# Side-chain replacements in a minibinder against a DUF952 protein

The target is a DUF952 domain-containing protein from Microbacteriaceae, and the sequence used may represent a single domain.

Target sequence: MDEIVCHIAIADDWGMSRKFGEYEVATRGVPWEPGEYIRACDPADVADVVATVYADVRLPLLRIDCSVAGLARHGVEVTRVDGRPRIHGPIPMNPDAVVGERPLTA

The site comprises a helical stretch (Asp12, Asp13, Met16, Lys19, Phe20), the strand residue Ile10, and loop segments from Glu22 to Glu33 and from Asp56 to Leu59. It mixes nonpolar side chains with numerous acidic ones. The starting binder has 63 residues and meets this surface with two helices.

Starting binder sequence: SFTVREIEAAQEFIAETEERVRRLPPADETERQILQNKLRLLEQIRAKNRPTLARLRAAGIND

Predicted starting complex, target first:
Amino acid sequence: MDEIVCHIAIADDWGMSRKFGEYEVATRGVPWEPGEYIRACDPADVADVVATVYADVRLPLLRIDCSVAGLARHGVEVTRVDGRPRIHGPIPMNPDAVVGERPLTA
Amino acid sequence: SFTVREIEAAQEFIAETEERVRRLPPADETERQILQNKLRLLEQIRAKNRPTLARLRAAGIND
């Protein structure tokens, strides 16, 4: 029943980040830095974000589903601006926070 | 050690990513930018782990 927010990841960046225990990419491969946020969207908006923000990206993409409560337990806040979620911190590679990983272009 | 392995992995990813950039066709600017961002991320990861490695060595963990 926990709220889920989605992040669109370049599959290669996500796979690499697993080896380091956390994911620090904001949008389209741009590194996240403290004071910034990782772009997220609601599940219903995933297709639109892929078709707009990632329209020119030919590399494989993943849909990453994050539990808002799970992120909070790991010290990562989710806020909303104009209804759009923002993840304020590195995404921990932990099944408590990351509840789904699925290909978008398979 | 676990942290030493992570630093070595970051160095290997950097070398692989630099090679991918060298091989990229000139017209593929989007992929070039994505790979260049990946290099910036890997450098951040490598820099972040230096203090942890020093702590592990002080504790006698060298494998």

All structures and outcomes described here are computational predictions, with no experimental confirmation. Each design is compared with its parent, the best sequence up to that point.

## Design 1: F13Y

F13Y is predicted to diminish binding sharply, and the starting binder remains the parent. Phe13, in binder helix 1, rests against target Met16, Lys19 and Phe20, whereas the tyrosine variant cannot be placed reliably. The added hydroxyl may crowd this largely nonpolar patch or be buried without a hydrogen-bond partner.

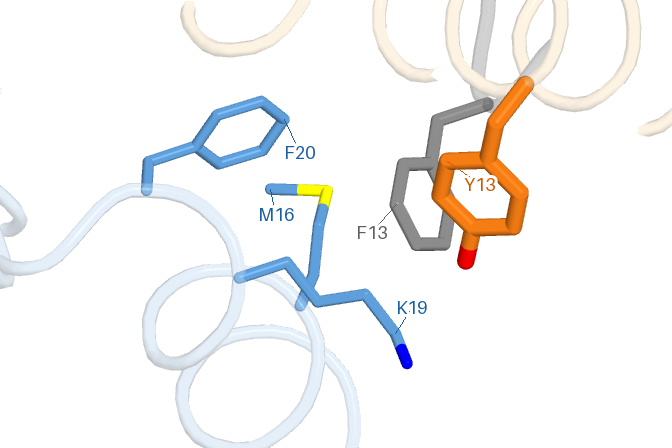
F13Y laid onto the parent's pose, with the old side chain in gray, the new one in orange and target Met16, Lys19 and Phe20 in blue. Each close-up shows one of several predicted models, with close polar atoms joined by dashes; a bond that most other predictions lack is treated as absent in the text.

## Design 2: K38E/K48H

With K38E/K48H, predicted binding is greatly reduced, and neither replacement is kept. In the parent's helix 2, Lys38 forms a salt bridge with target Asp12 and touches Met16, while Lys48 pairs with target Glu22 and Glu24. The variant has no dependable binding mode. Losing two positive charges and adding a negative one probably suits this acidic surface poorly, but the individual effects cannot be separated.

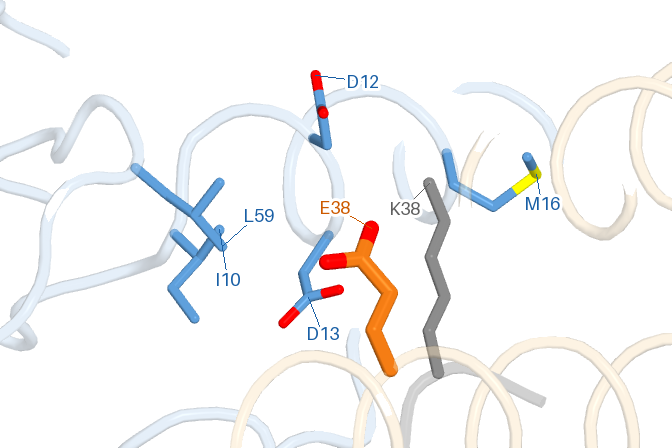
K38E with target Ile10, Asp12, Asp13, Met16 and Leu59.

## Design 3: I45V

I45V is predicted to diminish binding and is discarded. Valine keeps the contact that Ile45, in binder helix 2, makes with target Phe20, but binder Glu6 and Ala9 lose theirs with the same ring. Removing one methyl group may loosen the fit of both helices around it.

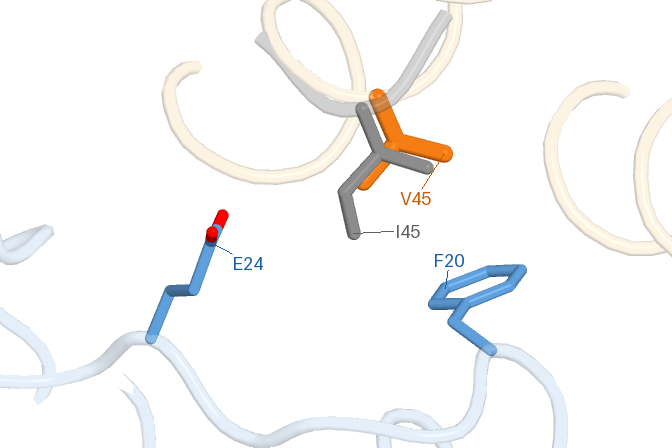
I45V with target Phe20 and Glu24.

## Design 4: L41D

Predicted binding falls steeply with L41D, so the parent stands. Leu41, in binder helix 2, lies against target Met16, Glu24 and Pro31; with aspartate, the model finds no convincing complex. A short carboxylate likely forfeits nonpolar contact while bringing negative charge close to target Glu24.

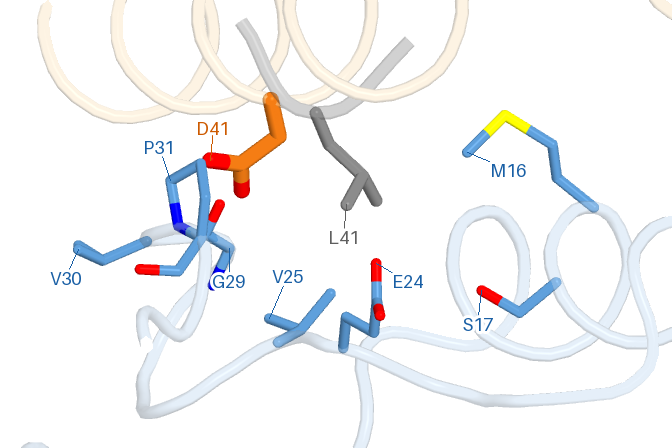
L41D laid onto the parent's pose, with target Met16, Ser17, Glu24, Val25 and Gly29 to Pro31.

## Design 5: D28E

D28E is predicted to boost binding, and this design becomes the parent. Asp28, in a binder loop, has no persistent contact with the target, whereas Glu28 forms a salt bridge with target Arg58. The charge is the same, so the extra methylene plausibly supplies the reach for this pairing.

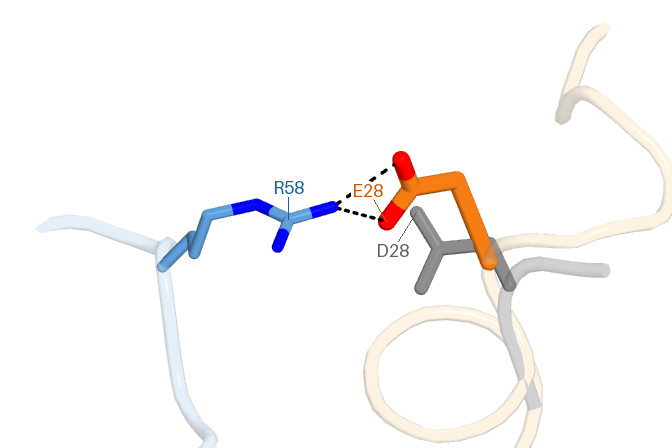
D28E with target Arg58.

## Design 6: K38Y

K38Y is predicted to diminish binding severely and is not retained. In the current parent, binder Lys38 contacts target Met16 without a steady salt bridge. Tyrosine leaves the binder's placement uncertain. A rigid, neutral ring may be a poor substitute for a flexible cation so near target Asp12 and Asp13.

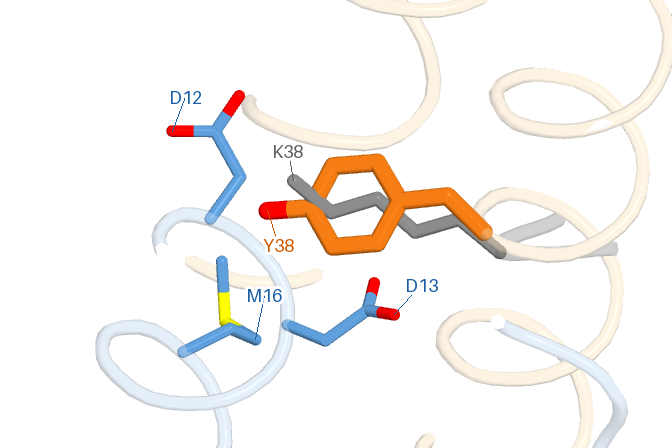
K38Y with target Asp12, Asp13 and Met16.

## Design 7: L42W

For L42W, predicted binding is much reduced, and leucine is kept. Leu42, in binder helix 2, sits against target Met16 and Phe20, but the tryptophan variant yields no trustworthy arrangement. Both residues are hydrophobic, which suggests that the indole is too large for the space.

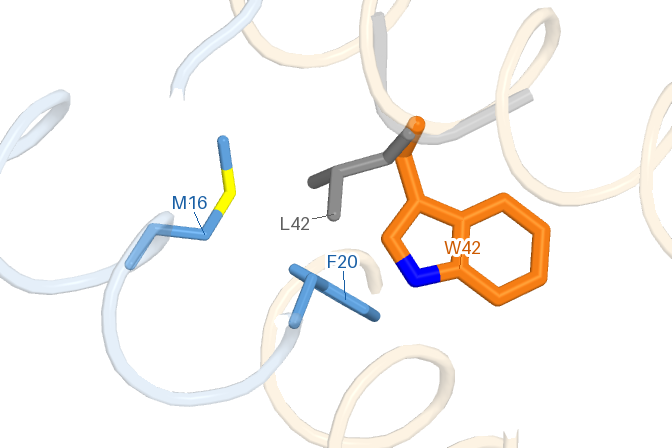
L42W with target Met16 and Phe20.

## Design 8: K38H

K38H also brings a large drop in predicted binding, leaving the parent in place. Binder Lys38 lies along target Met16, whereas the histidine variant cannot be docked with confidence. Histidine is shorter and mostly uncharged at neutral pH, so, like tyrosine, it probably offers little to the nearby target aspartates.

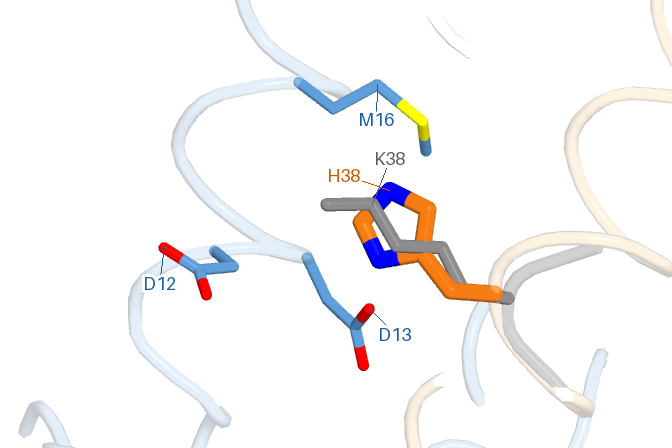
K38H with target Asp12, Asp13 and Met16.

## Design 9: R20Y/N37H

Together, R20Y/N37H are predicted to diminish binding substantially, and both are dropped. In the parent, Arg20 of helix 1 pairs with target Asp12, and Asn37 of helix 2 nestles against target Gly29, Val30 and Pro31. No reliable complex emerges for the variant. Either new ring could crowd its surroundings, and this design does not show which replacement is responsible.

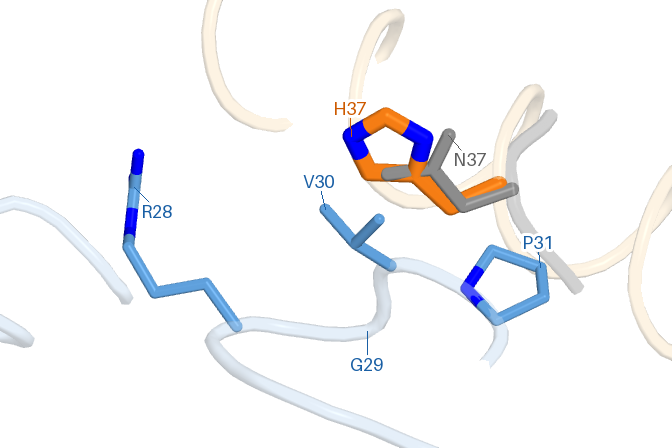
N37H with target Arg28, Gly29, Val30 and Pro31.

## Design 10: I45L

Predicted binding is reduced by I45L, which is not carried forward. Leucine, like isoleucine, touches target Phe20; binder Phe2 gains contact with that ring while binder Ala9 loses it. As with valine, a conservative change at binder position 45 alters how helix 1 meets the target, suggesting that side-chain shape matters here.

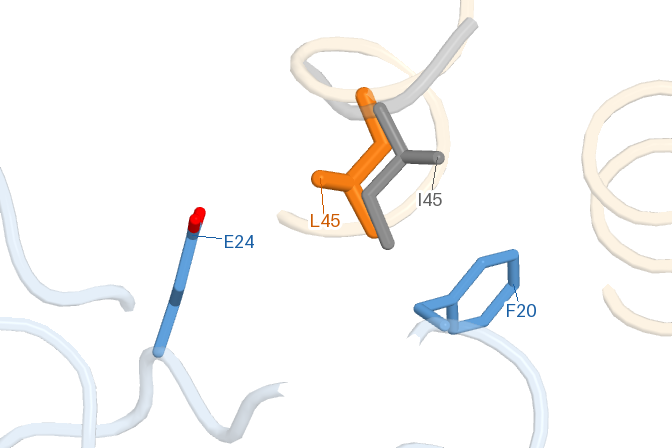
I45L with target Phe20 and Glu24.

## Design 11: L41I

L41I is predicted to diminish binding, and the parent is retained. Binder Leu41 contacts target Glu24 and Pro31 in this parent; isoleucine keeps Pro31 but exchanges Glu24 for Val25. The milder penalty than with aspartate suggests that nonpolar character helps, while branching nearer the backbone fits less well.

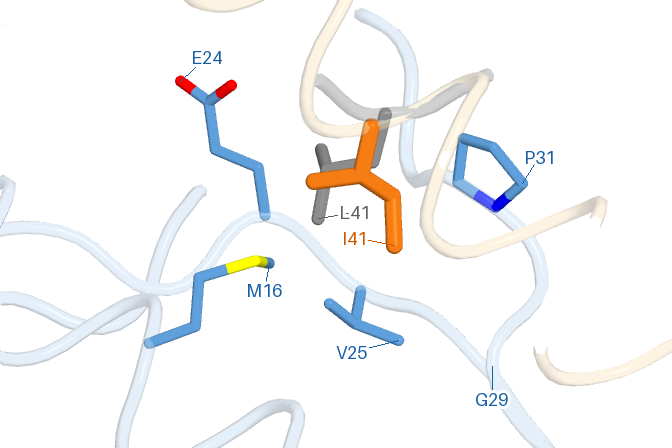
L41I with target Met16, Glu24, Val25, Gly29 and Pro31.

## Design 12: E6I

With E6I, predicted binding is improved, and the design becomes the new parent. Glu6, in binder helix 1, only grazes target Phe20, whereas isoleucine settles against the ring. A hydrocarbon side chain probably suits this aromatic surface better than a carboxylate, enough to offset the loss of binder Ala9's contact with it.

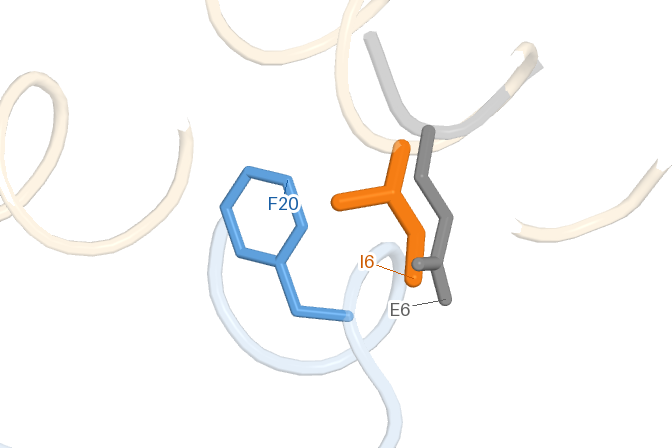
E6I with target Phe20.

## Design 13: K38R

K38R is predicted to boost binding and is carried forward. Binder Arg38 preserves the lysine's contact with target Met16 and adds a salt bridge with target Asp13. Its longer reach and broad guanidinium group likely ease that pairing. Taken with the tyrosine and histidine results, this points to a preference for a long, flexible cation.

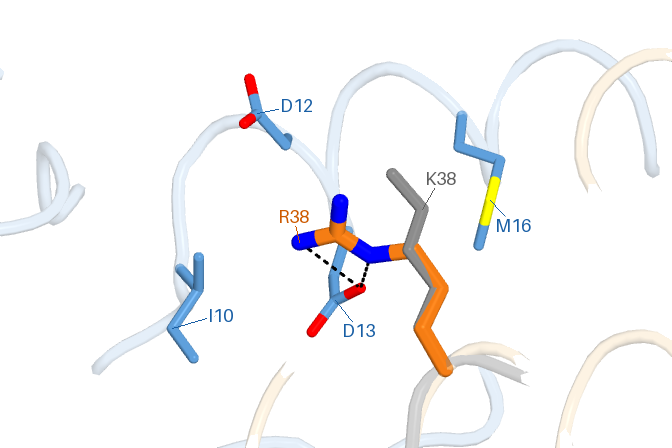
K38R with target Ile10, Asp12, Asp13 and Met16.

## Design 14: V4E/K48R

Predicted binding is improved by V4E/K48R, and both replacements enter the parent. Position 4, in binder helix 1, makes no lasting target contact as either valine or glutamate. Binder Lys48 pairs with target Glu22 and Glu24, whereas Arg48 pairs with Glu24 alone. These contacts do not explain the gain, and neither replacement can be credited separately.

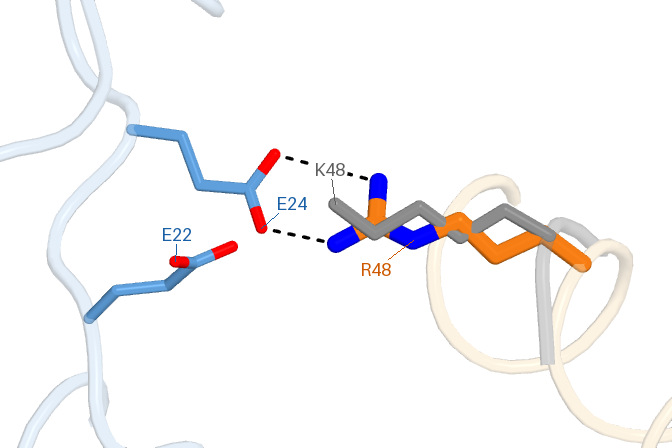
K48R with target Glu22 and Glu24.

## Design 15: I34K

I34K is predicted to diminish binding markedly and is set aside. Ile34, in binder helix 2, fits against a hydrophobic cluster of target Ile10, Val57 and Leu59. With lysine, the binder adopts a different pose in which this residue merely brushes target Glu22. The cost of burying a charge in the cluster probably drives the shift.

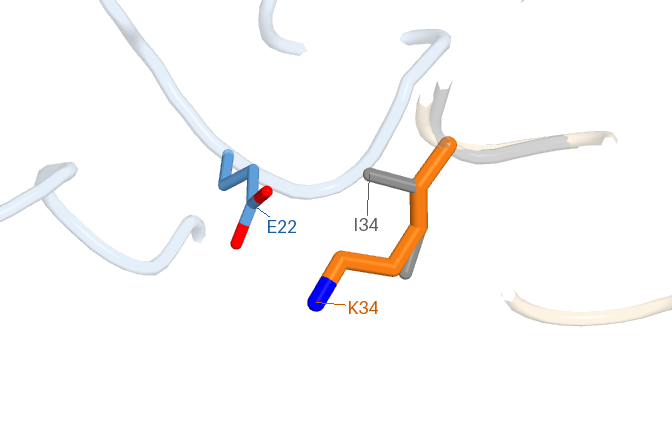
I34K with target Glu22, the parent binder being laid onto the new pose.

## Design 16: R40L

R40L leaves predicted binding essentially unchanged, and the parent keeps arginine. Arg40, in binder helix 2, touches target Pro31 and forms a salt bridge with target Glu33; leucine makes only glancing contact with Pro31. The lost interactions appear to contribute little, perhaps because water competes for the charged groups.

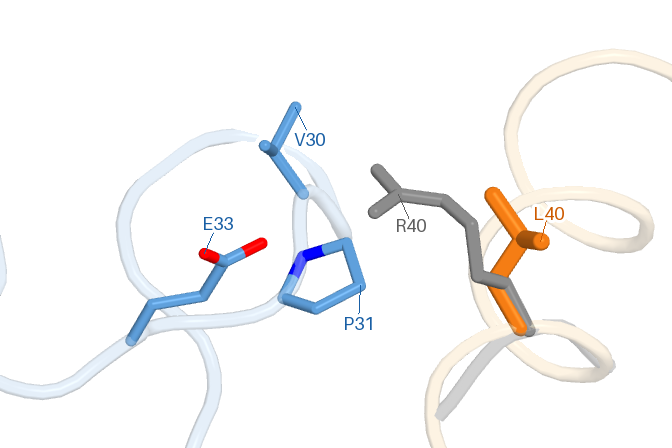
R40L with target Val30, Pro31 and Glu33.

## Design 17: R20D

Predicted binding is about the same with R20D, which is not adopted. Binder Arg20 forms a salt bridge with target Asp12, while aspartate has no consistent target partner. Tolerance of this charge reversal suggests that the bridge is dispensable. Its loss alone is therefore unlikely to account for design 9, although that design had a different parent.

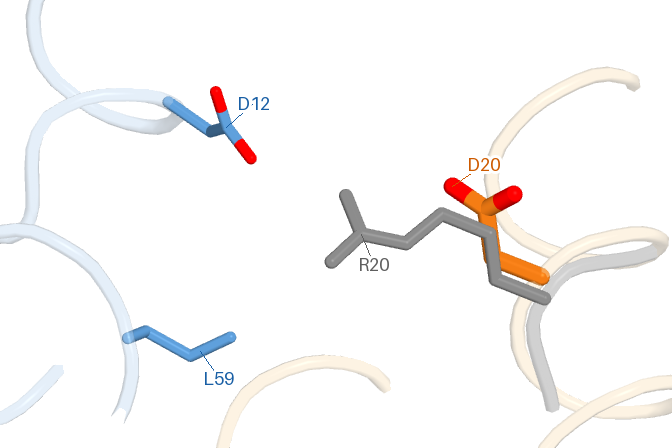
R20D with target Asp12 and Leu59.

## The resulting binder

Design 14 is the best overall, carrying V4E/E6I/D28E/K38R/K48R. Its predicted binding is greatly improved over the start, and its interface is modelled with confidence.

Final binder sequence: SFTERIIEAAQEFIAETEERVRRLPPAEETERQILQNRLRLLEQIRARNRPTLARLRAAGIND

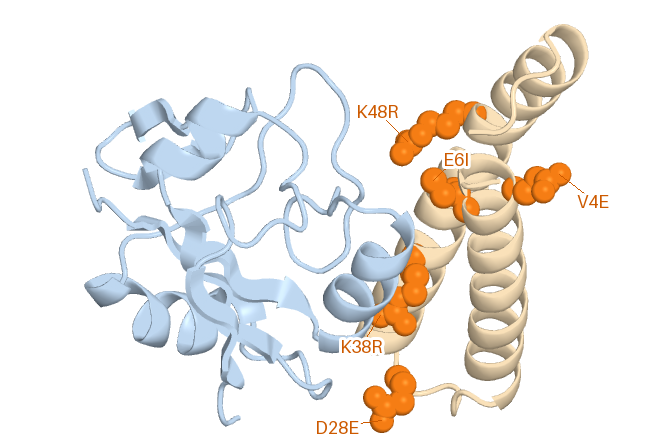
The final complex, with the target in pale blue, the binder in pale orange and side chains that differ from the start as orange spheres.

## What the target favors in a binder

The predictions favor closely fitted nonpolar side chains around target Met16 and Phe20: isoleucine at binder positions 6 and 45, phenylalanine at 13 and leucine at 42. They also favor binder Leu41 beside target Pro31, and binder Ile34 against target Ile10, Val57 and Leu59. Binder Thr30, which hydrogen-bonds to target Asp56, is part of the interface but was never varied.

Among charged positions, the clearest preference is for arginine at binder position 38, reaching target Asp13. Glutamate is favored over aspartate at binder position 28, although its bridge to target Arg58 is not among the final model's steady contacts. Binder Arg48 complements target Glu24, but its benefit is seen only together with V4E. The salt bridges of binder Arg20 and Arg40 appear individually optional.

The predictions argue against placing charge at binder positions 34 and 41, enlarging the side chains at 13 and 42, or putting a ring at 38. Even conservative hydrophobic replacements at 41 and 45 reduce predicted binding, so shape appears to matter alongside nonpolar character.